# Fitting an antibody to D-ribose pyranase

How does an antibody grip a surface where acidic side chains lie beside exposed methionine, tryptophan and phenylalanine? This site on D-ribose pyranase from Lactobacillus johnsonii poses that problem: greasy groups favor burial, while charges and backbone groups need partners to replace the water they lose.

Target: MKKTGVMNSNISRVIADMGHMDWLGVGDAGTPVPAETEKIDLSVRPGLPSFIDVLEEVLKELEVQKMYIAEEIKTENPKQLEAIKRTVPNVEIEFIPHSELKKDLKSSKAFIRTGEETPYSNVILESGVVF

Starting antibody Fv: VH: EVQLVESGGGLVQPGGSLRLSCAASGFTFSSYAMNWVRQAPGKGLEWVGQIQSKRYGGTTHYAESVKGRFTISRDDSKNSLYLQMNSLKTEDTAVYYCARTDKSKGYGLGYWGQGTTVTVSS VL: DIVMTQTPLSLSVTPGQPASISCKSSQSLLAPRGRYLLNWVLQKPGQSPQRLIYEASKRDSGVPDRFSGSGSGTDFTLKISRVEAEDVGVYYCMQTSKGFTFGQGTKLEIK

Modelled complex:
Amino acid sequence: MKKTGVMNSNISRVIADMGHMDWLGVGDAGTPVPAETEKIDLSVRPGLPSFIDVLEEVLKELEVQKMYIAEEIKTENPKQLEAIKRTVPNVEIEFIPHSELKKDLKSSKAFIRTGEETPYSNVILESGVVF
Amino acid sequence: EVQLVESGGGLVQPGGSLRLSCAASGFTFSSYAMNWVRQAPGKGLEWVGQIQSKRYGGTTHYAESVKGRFTISRDDSKNSLYLQMNSLKTEDTAVYYCARTDKSKGYGLGYWGQGTTVTVSS
Amino acid sequence: DIVMTQTPLSLSVTPGQPASISCKSSQSLLAPRGRYLLNWVLQKPGQSPQRLIYEASKRDSGVPDRFSGSGSGTDFTLKISRVEAEDVGVYYCMQTSKGFTFGQGTKLEIK
């Protein structure tokens, strides 16, 4: 029987292979994913699953030392930013232009696509010390 | 100036116990993950384990060779790191170093103590 | 876990001559934004270890510029352009990607 935590086998596989400072993206339904980046598409319909629900499940297995979030979220989706901060307290946030975040996804091990419709609902999670 | 000073080493019989200490100064101890690394006589370096800062849950991680026998703890009010060693074996004979994980320089071990010697022998 | 393999295990060098030490990892040590999670550590006789190089190529504070690190992926090199008497000791590579693993060490001696 698979242990508790994330039930999705592709997410669990990616997290298990991540080392220190490796990146994992989690984001909205509209963000383009670079061709070289594995896309784990969880979207079912608009809004399902939500960005926060998926983020909560990922954090059950991934130790995170830093997050990268688009600067635009501050003005265009402040409610989601506050939800991220509540979900991932005590983790350093670096704000970068959304254009830079999209380019940085090339270096991510994967991008988890949710059904989230609200803008700029994307994060790059940087793995903390695996040990 | 960052300083790490180990103490508590000595001679102990197989099956015995020993507690090592590392006194830290010159930095905000509570903000850093701390490590134990050992070196058997004439041998290379071997990582023993790590304790995270309390901010990140204070979790501990151990090399397989010491799991279940060694326990790392910290007391941030005393700027001190500890290694409780139980069920000691002759292969645990080594110099034990404490080392600080260096966040700004690739999360390597940038600062090391002078070491304390543990000898496990009949 | 990640295995770190150093060659040579022993090196004897005439003062003023160059030295080169190889380190190979069993897995890539590449981190995002082109960083490599590889350190070089020196243990001089009778002393505790001290870091020389972090992120494969960056010298730690106070390390002379005759020390340089290079490499990518799984293959890394430490070079000393002109070996001096104070450079004797054991050199270790160390990965920080998945836990901490050291190479076997390379003992550098002066001839």

All structures and binding outcomes here are computational estimates, and none has been measured. Binder residues are marked heavy or light, and numbering runs sequentially along each chain.

At the start, CDR-L3 meets target D17, G19 and H20, while CDR-L1 covers target H20 through W23. The heavy chain reaches target H20, Q65, N90 and F131. Each variant is built from, and compared with, the best design so far, the incumbent.

## CDR-L3 and the target's H20 loop

How does light T96S/G99Y change affinity?

Result: It probably lowers predicted affinity. In the incumbent, the backbone of light T96 hydrogen-bonds to target H20, and light G99 grazes target F131. The variant cannot be placed reliably, so its contacts offer no explanation.

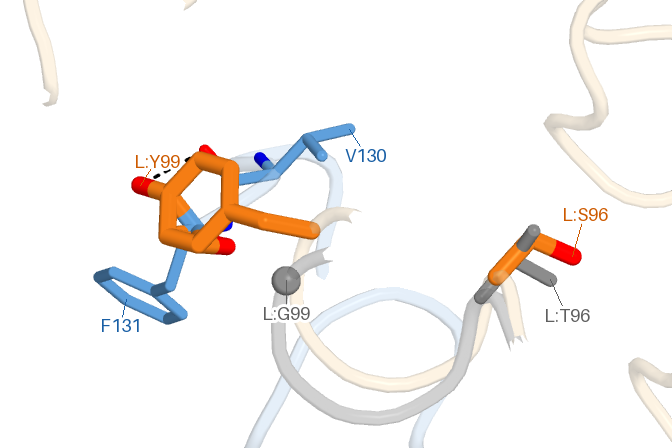
Light T96S/G99Y near target V130 and F131, with the old binder laid onto the new pose, old side chains gray, new ones orange and target residues blue. Throughout, dashed lines are the polar contacts of just the one model drawn; a bond that most other predictions lack is treated as absent in the text.

Does light S97Y raise, lower or preserve binding?

Result: It raises predicted binding greatly and gives a new incumbent. Light S97 offers a backbone-to-backbone hydrogen bond with target H20. Tyrosine keeps it, packs against target G19 and D22, and hydrogen-bonds to D22. Its ring plausibly suits the surface that glycine leaves open, while its hydroxyl can serve the neighboring acid.

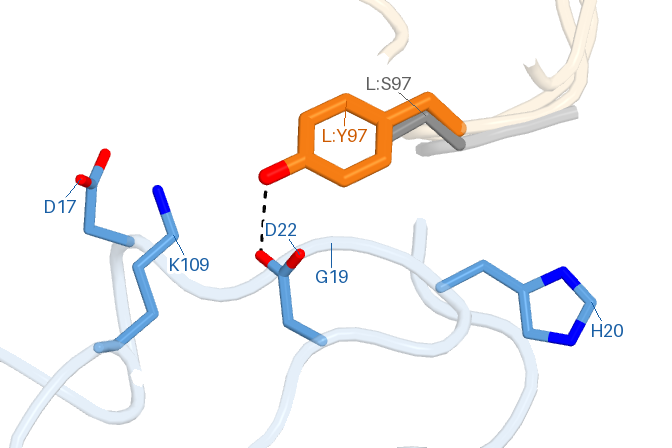
Light S97Y with target G19, H20 and D22.

If heavy Y56Q/K103G and light Y97N are made, does binding suffer?

Result: Yes, predicted binding suffers. Light N97 loses the tyrosine's contacts and only brushes target H20. The pose shifts, and two previously idle positions engage: heavy Q56 hydrogen-bonds to the backbone of target Q65, and the heavy G103 backbone to target K66 and E92. These bonds apparently fail to repay the losses.

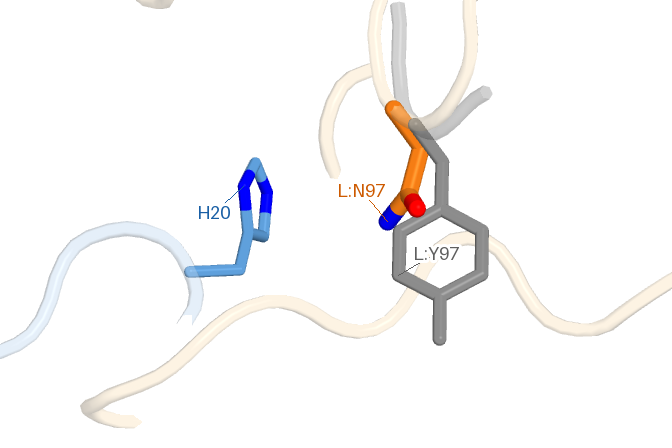
Light Y97N beside target H20, with the old binder laid onto the new pose.

## The heavy loops and the light-chain contacts

How does heavy S31D/Q52R rate as a modification?

Result: Most likely a slight benefit to predicted binding, and both mutations carry forward. Heavy position 31, in CDR-H1, has no stable contact before or after. In CDR-H2, heavy R52 gains a salt bridge to target E63 and packing on V130, both absent with glutamine. Neither mutation is tested alone, so the credit stays uncertain.

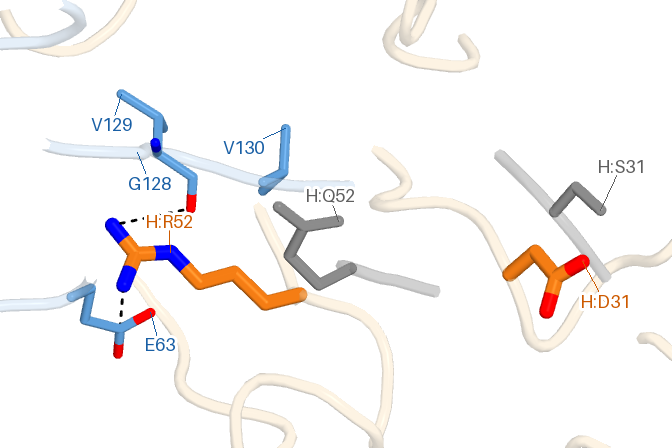
Heavy S31D/Q52R with target E63, V129 and V130.

Does heavy A33D/Y56Q with light Y97S help or hurt?

Result: It hurts modelled binding badly. Light S97 still bonds to target H20 but gives up G19 and D22, and the pose shifts. Heavy D33 loses a faint touch on target F131, and heavy Q56 only skims target Q65. Undoing the valuable tyrosine is the likeliest cause.

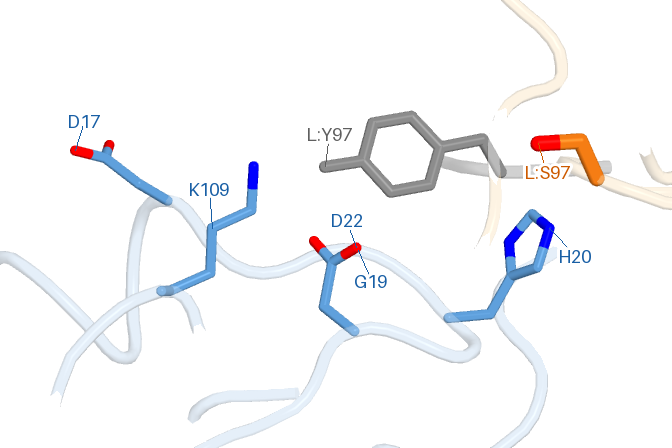
Light Y97S with target G19, H20 and D22.

What does light R33W do to affinity?

Result: It probably lowers predicted affinity sharply. This CDR-L1 arginine lies against target W23 and Y68 and forms salt bridges with target E94 and D104. Tryptophan offers a ring but no charge, which may explain the loss, although the variant has no dependable pose to inspect.

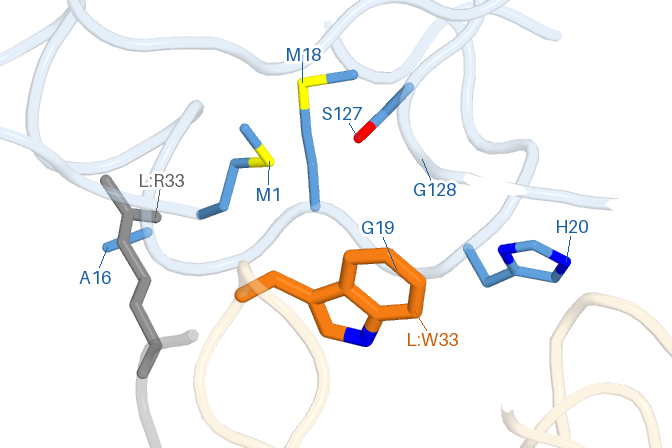
Light R33W, with the old binder laid onto the new pose, and target residues including M18, H20 and S127.

Is binding raised, lowered or preserved by heavy R55D with light Y97N?

Result: Predicted binding falls steeply. Heavy R55 packs against target N90 and hydrogen-bonds to its backbone, which the shorter aspartate scarcely reaches. Light N97 keeps only the backbone bond to target H20, and the pose moves. Either loss could contribute.

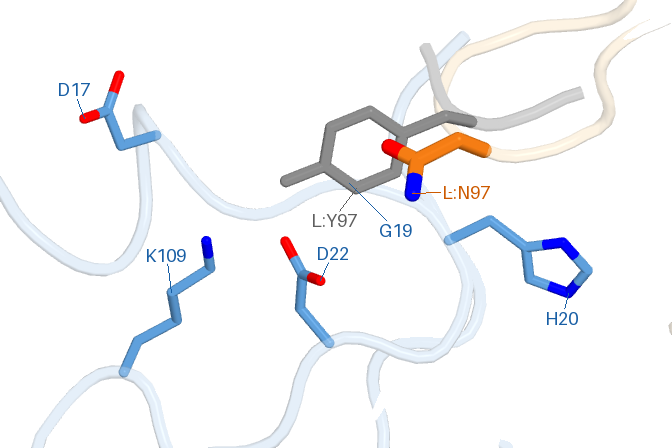
Light Y97N with target G19, H20 and D22.

Would binding suffer with light A31F/P32F/Y97K?

Result: Yes, it is predicted to suffer severely. In the incumbent, light A31 rests on target M21, and light P32 on target W23 and S107. Two phenylalanines may disturb that fit just as lysine removes the ring at light position 97. No trustworthy pose is available to check this.

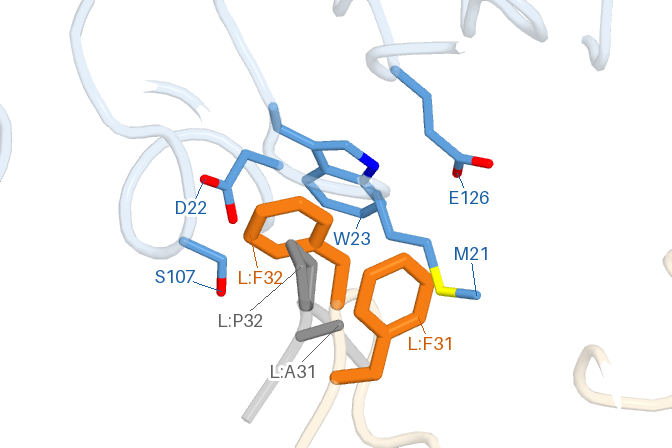
Light A31F/P32F with target M21, W23 and S107.

How should we rate light Y97N/K98H?

Result: Most likely very harmful to computed binding. Light K98 packs on target G19 and holds D17 through a salt bridge and a bond to its backbone. In the shifted pose, histidine merely grazes target V129 and F131, while light N97 retains a backbone bond to target H20. Neither replacement seems able to cover this loop.

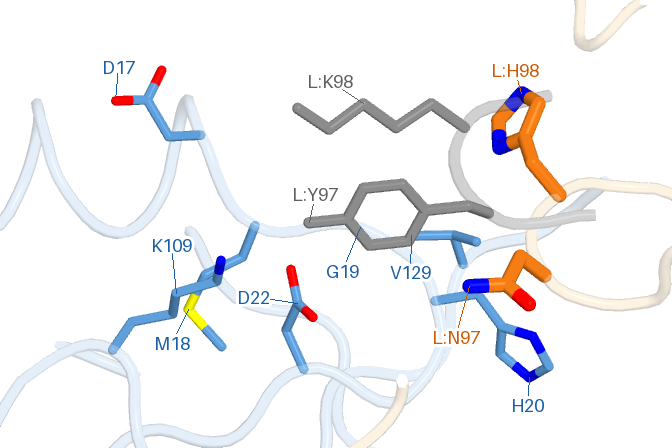
Light Y97N/K98H with target D17, G19, H20, D22 and V129.

## Around target M21 and the C-terminal tail

Does heavy R52E with light R35V help or hurt?

Result: Neither, by prediction, so the incumbent stays. Heavy E52 loses the salt bridge to target E63, while light V35 packs on target M21 as arginine does. Light G99 gains a backbone bond with target V130. The bridge therefore seems dispensable, unless other changes offset its loss.

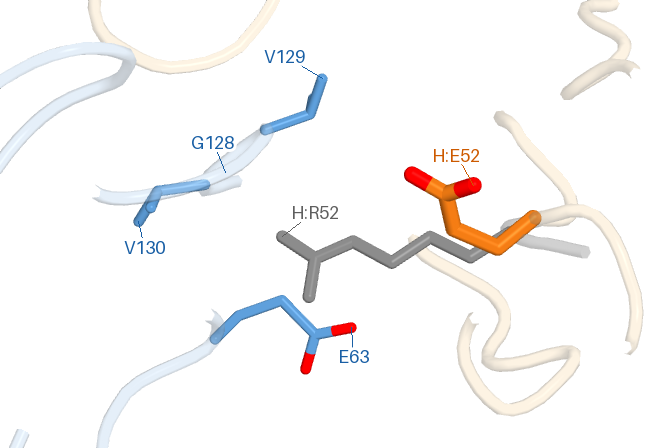
Heavy R52E with target E63, V129 and V130.

How does affinity respond to heavy A33V/G106L with light R35Y?

Result: Predicted affinity is probably about unchanged, and the variant is set aside. Heavy L106, in CDR-H3, adds packing on target M21, light Y35 maintains it, and heavy V33 makes no lasting contact. Meanwhile light R33 loses its bridge to target D104 and approaches the like charge of target K66. Gains and losses may cancel.

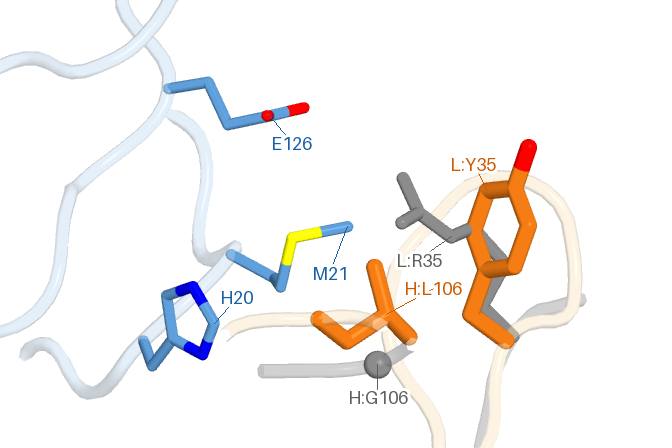
Heavy G106L and light R35Y with target H20, M21 and E126.

Does heavy A33D with light L37A raise, lower or preserve binding?

Result: It raises modelled binding, and this variant becomes the incumbent. Heavy D33 has no stable contact, and light A37 surrenders leucine's packing on target H20 and M21. Elsewhere, light R35 gains a salt bridge to target E126, light G99 a backbone bond with target V130, and light F100 packing on target V129, although light K98 loses its bridge to target D17. The pair may let neighboring residues settle more favorably.

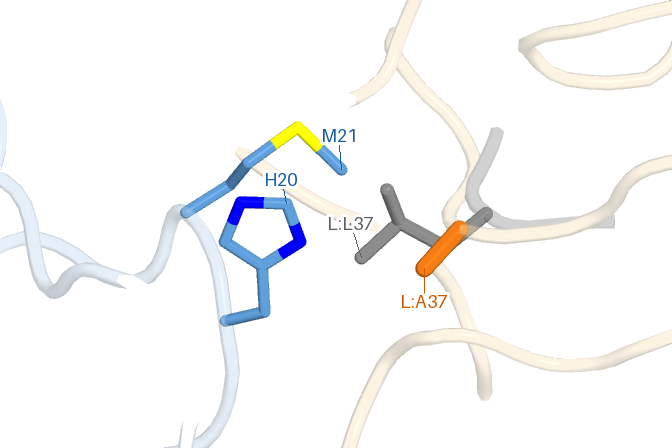
Light L37A with target H20 and M21.

## The light loops along target H20 to W23

If we make heavy K103P and light L30A/T96N, does binding suffer?

Result: No, predicted binding improves, and all three mutations join the incumbent. Heavy position 103 still lacks a stable contact, light position 30 still skims target D22, and light N96 keeps the backbone bond to target H20. The contacts do not explain the gain.

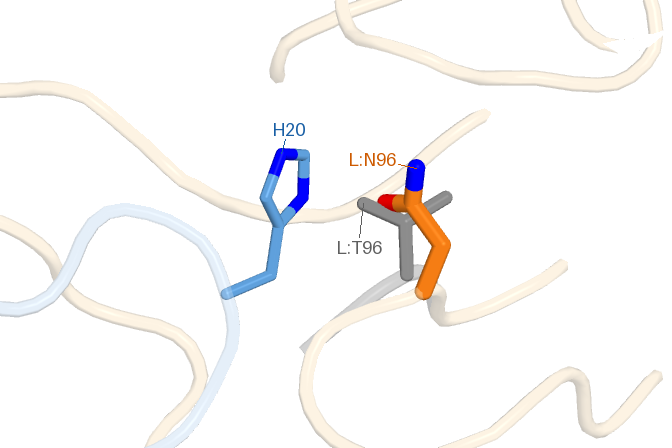
Light T96N beside target H20.

How does light P32F rate?

Result: Most likely very harmful to predicted binding. Phenylalanine keeps proline's contacts with target W23 and S107 and adds D22. However, light A31 and R35 both lose their packing on target M21, and that arginine nears positively charged target K66. Compact, rigid proline may hold CDR-L1 in a shape that serves its neighbors.

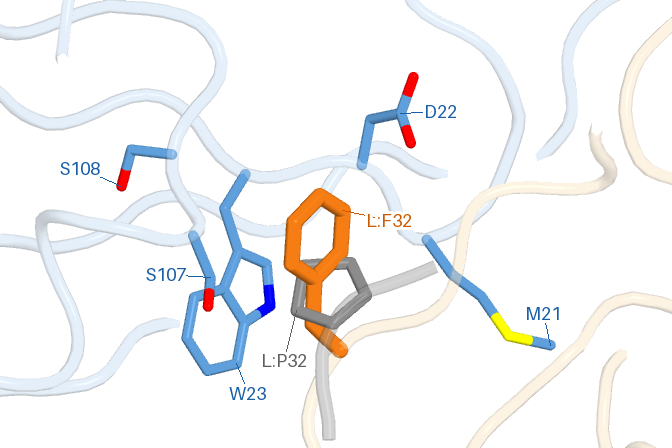
Light P32F with target M21, D22, W23 and S107.

Does light A37K help or hurt?

Result: It hurts computed binding. Lysine packs on target H20 and M21, which alanine hardly reaches, and hydrogen-bonds to H20. Yet light N96 loses its own bond to that histidine, and heavy Y107 leaves target Q65 and V129. The long, charged side chain seems to displace more useful contacts than it brings.

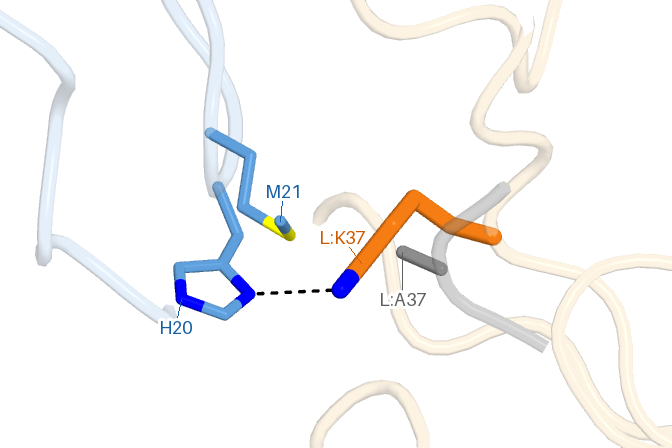
Light A37K with target H20 and M21.

## The whole interface

The best design carries heavy S31D/A33D/Q52R/K103P and light L30A/L37A/T96N/S97Y. Its interface is modelled confidently, and its predicted binding is far better than that of the starting antibody.

Final design: VH: EVQLVESGGGLVQPGGSLRLSCAASGFTFSDYDMNWVRQAPGKGLEWVGQIRSKRYGGTTHYAESVKGRFTISRDDSKNSLYLQMNSLKTEDTAVYYCARTDPSKGYGLGYWGQGTTVTVSS VL: DIVMTQTPLSLSVTPGQPASISCKSSQSLAAPRGRYALNWVLQKPGQSPQRLIYEASKRDSGVPDRFSGSGSGTDFTLKISRVEAEDVGVYYCMQNYKGFTFGQGTKLEIK

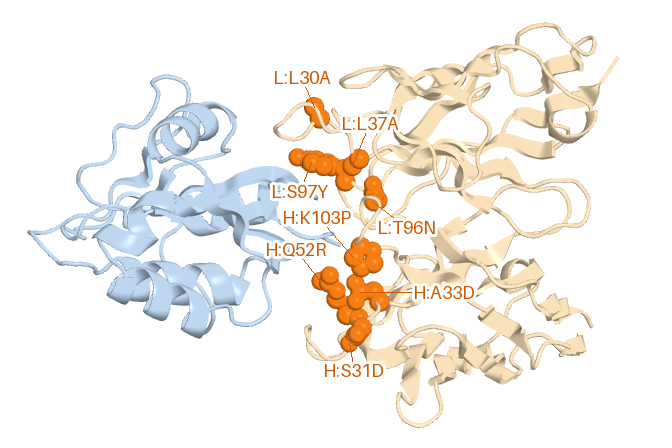
The final complex, with the target pale blue, the binder pale orange and side chains that differ from the start as orange spheres.

What does this target want? The predictions most clearly favor tyrosine at light 97, covering target G19 and hydrogen-bonding to D22; arginine at light 33, pairing with target E94 and D104; and compact proline at light 32, against target W23. Around these, the CDR-L3 backbone bonds to target H20 and V130, while light K98 and heavy R55 reach the backbones of target D17 and N90, respectively. Heavy Y107 packs on target H20, Q65 and V129, and the rings of heavy W47, heavy H61 and light F100 meet target F131.

The predictions favor alanine over lysine at light 37 and, in combined mutations, tolerate variety at light 35 and heavy 52. They disfavor replacing light Y97, exchanging light R33 for a neutral aromatic, or putting a bulky ring at light 32, where an added contact comes at the neighbors' expense.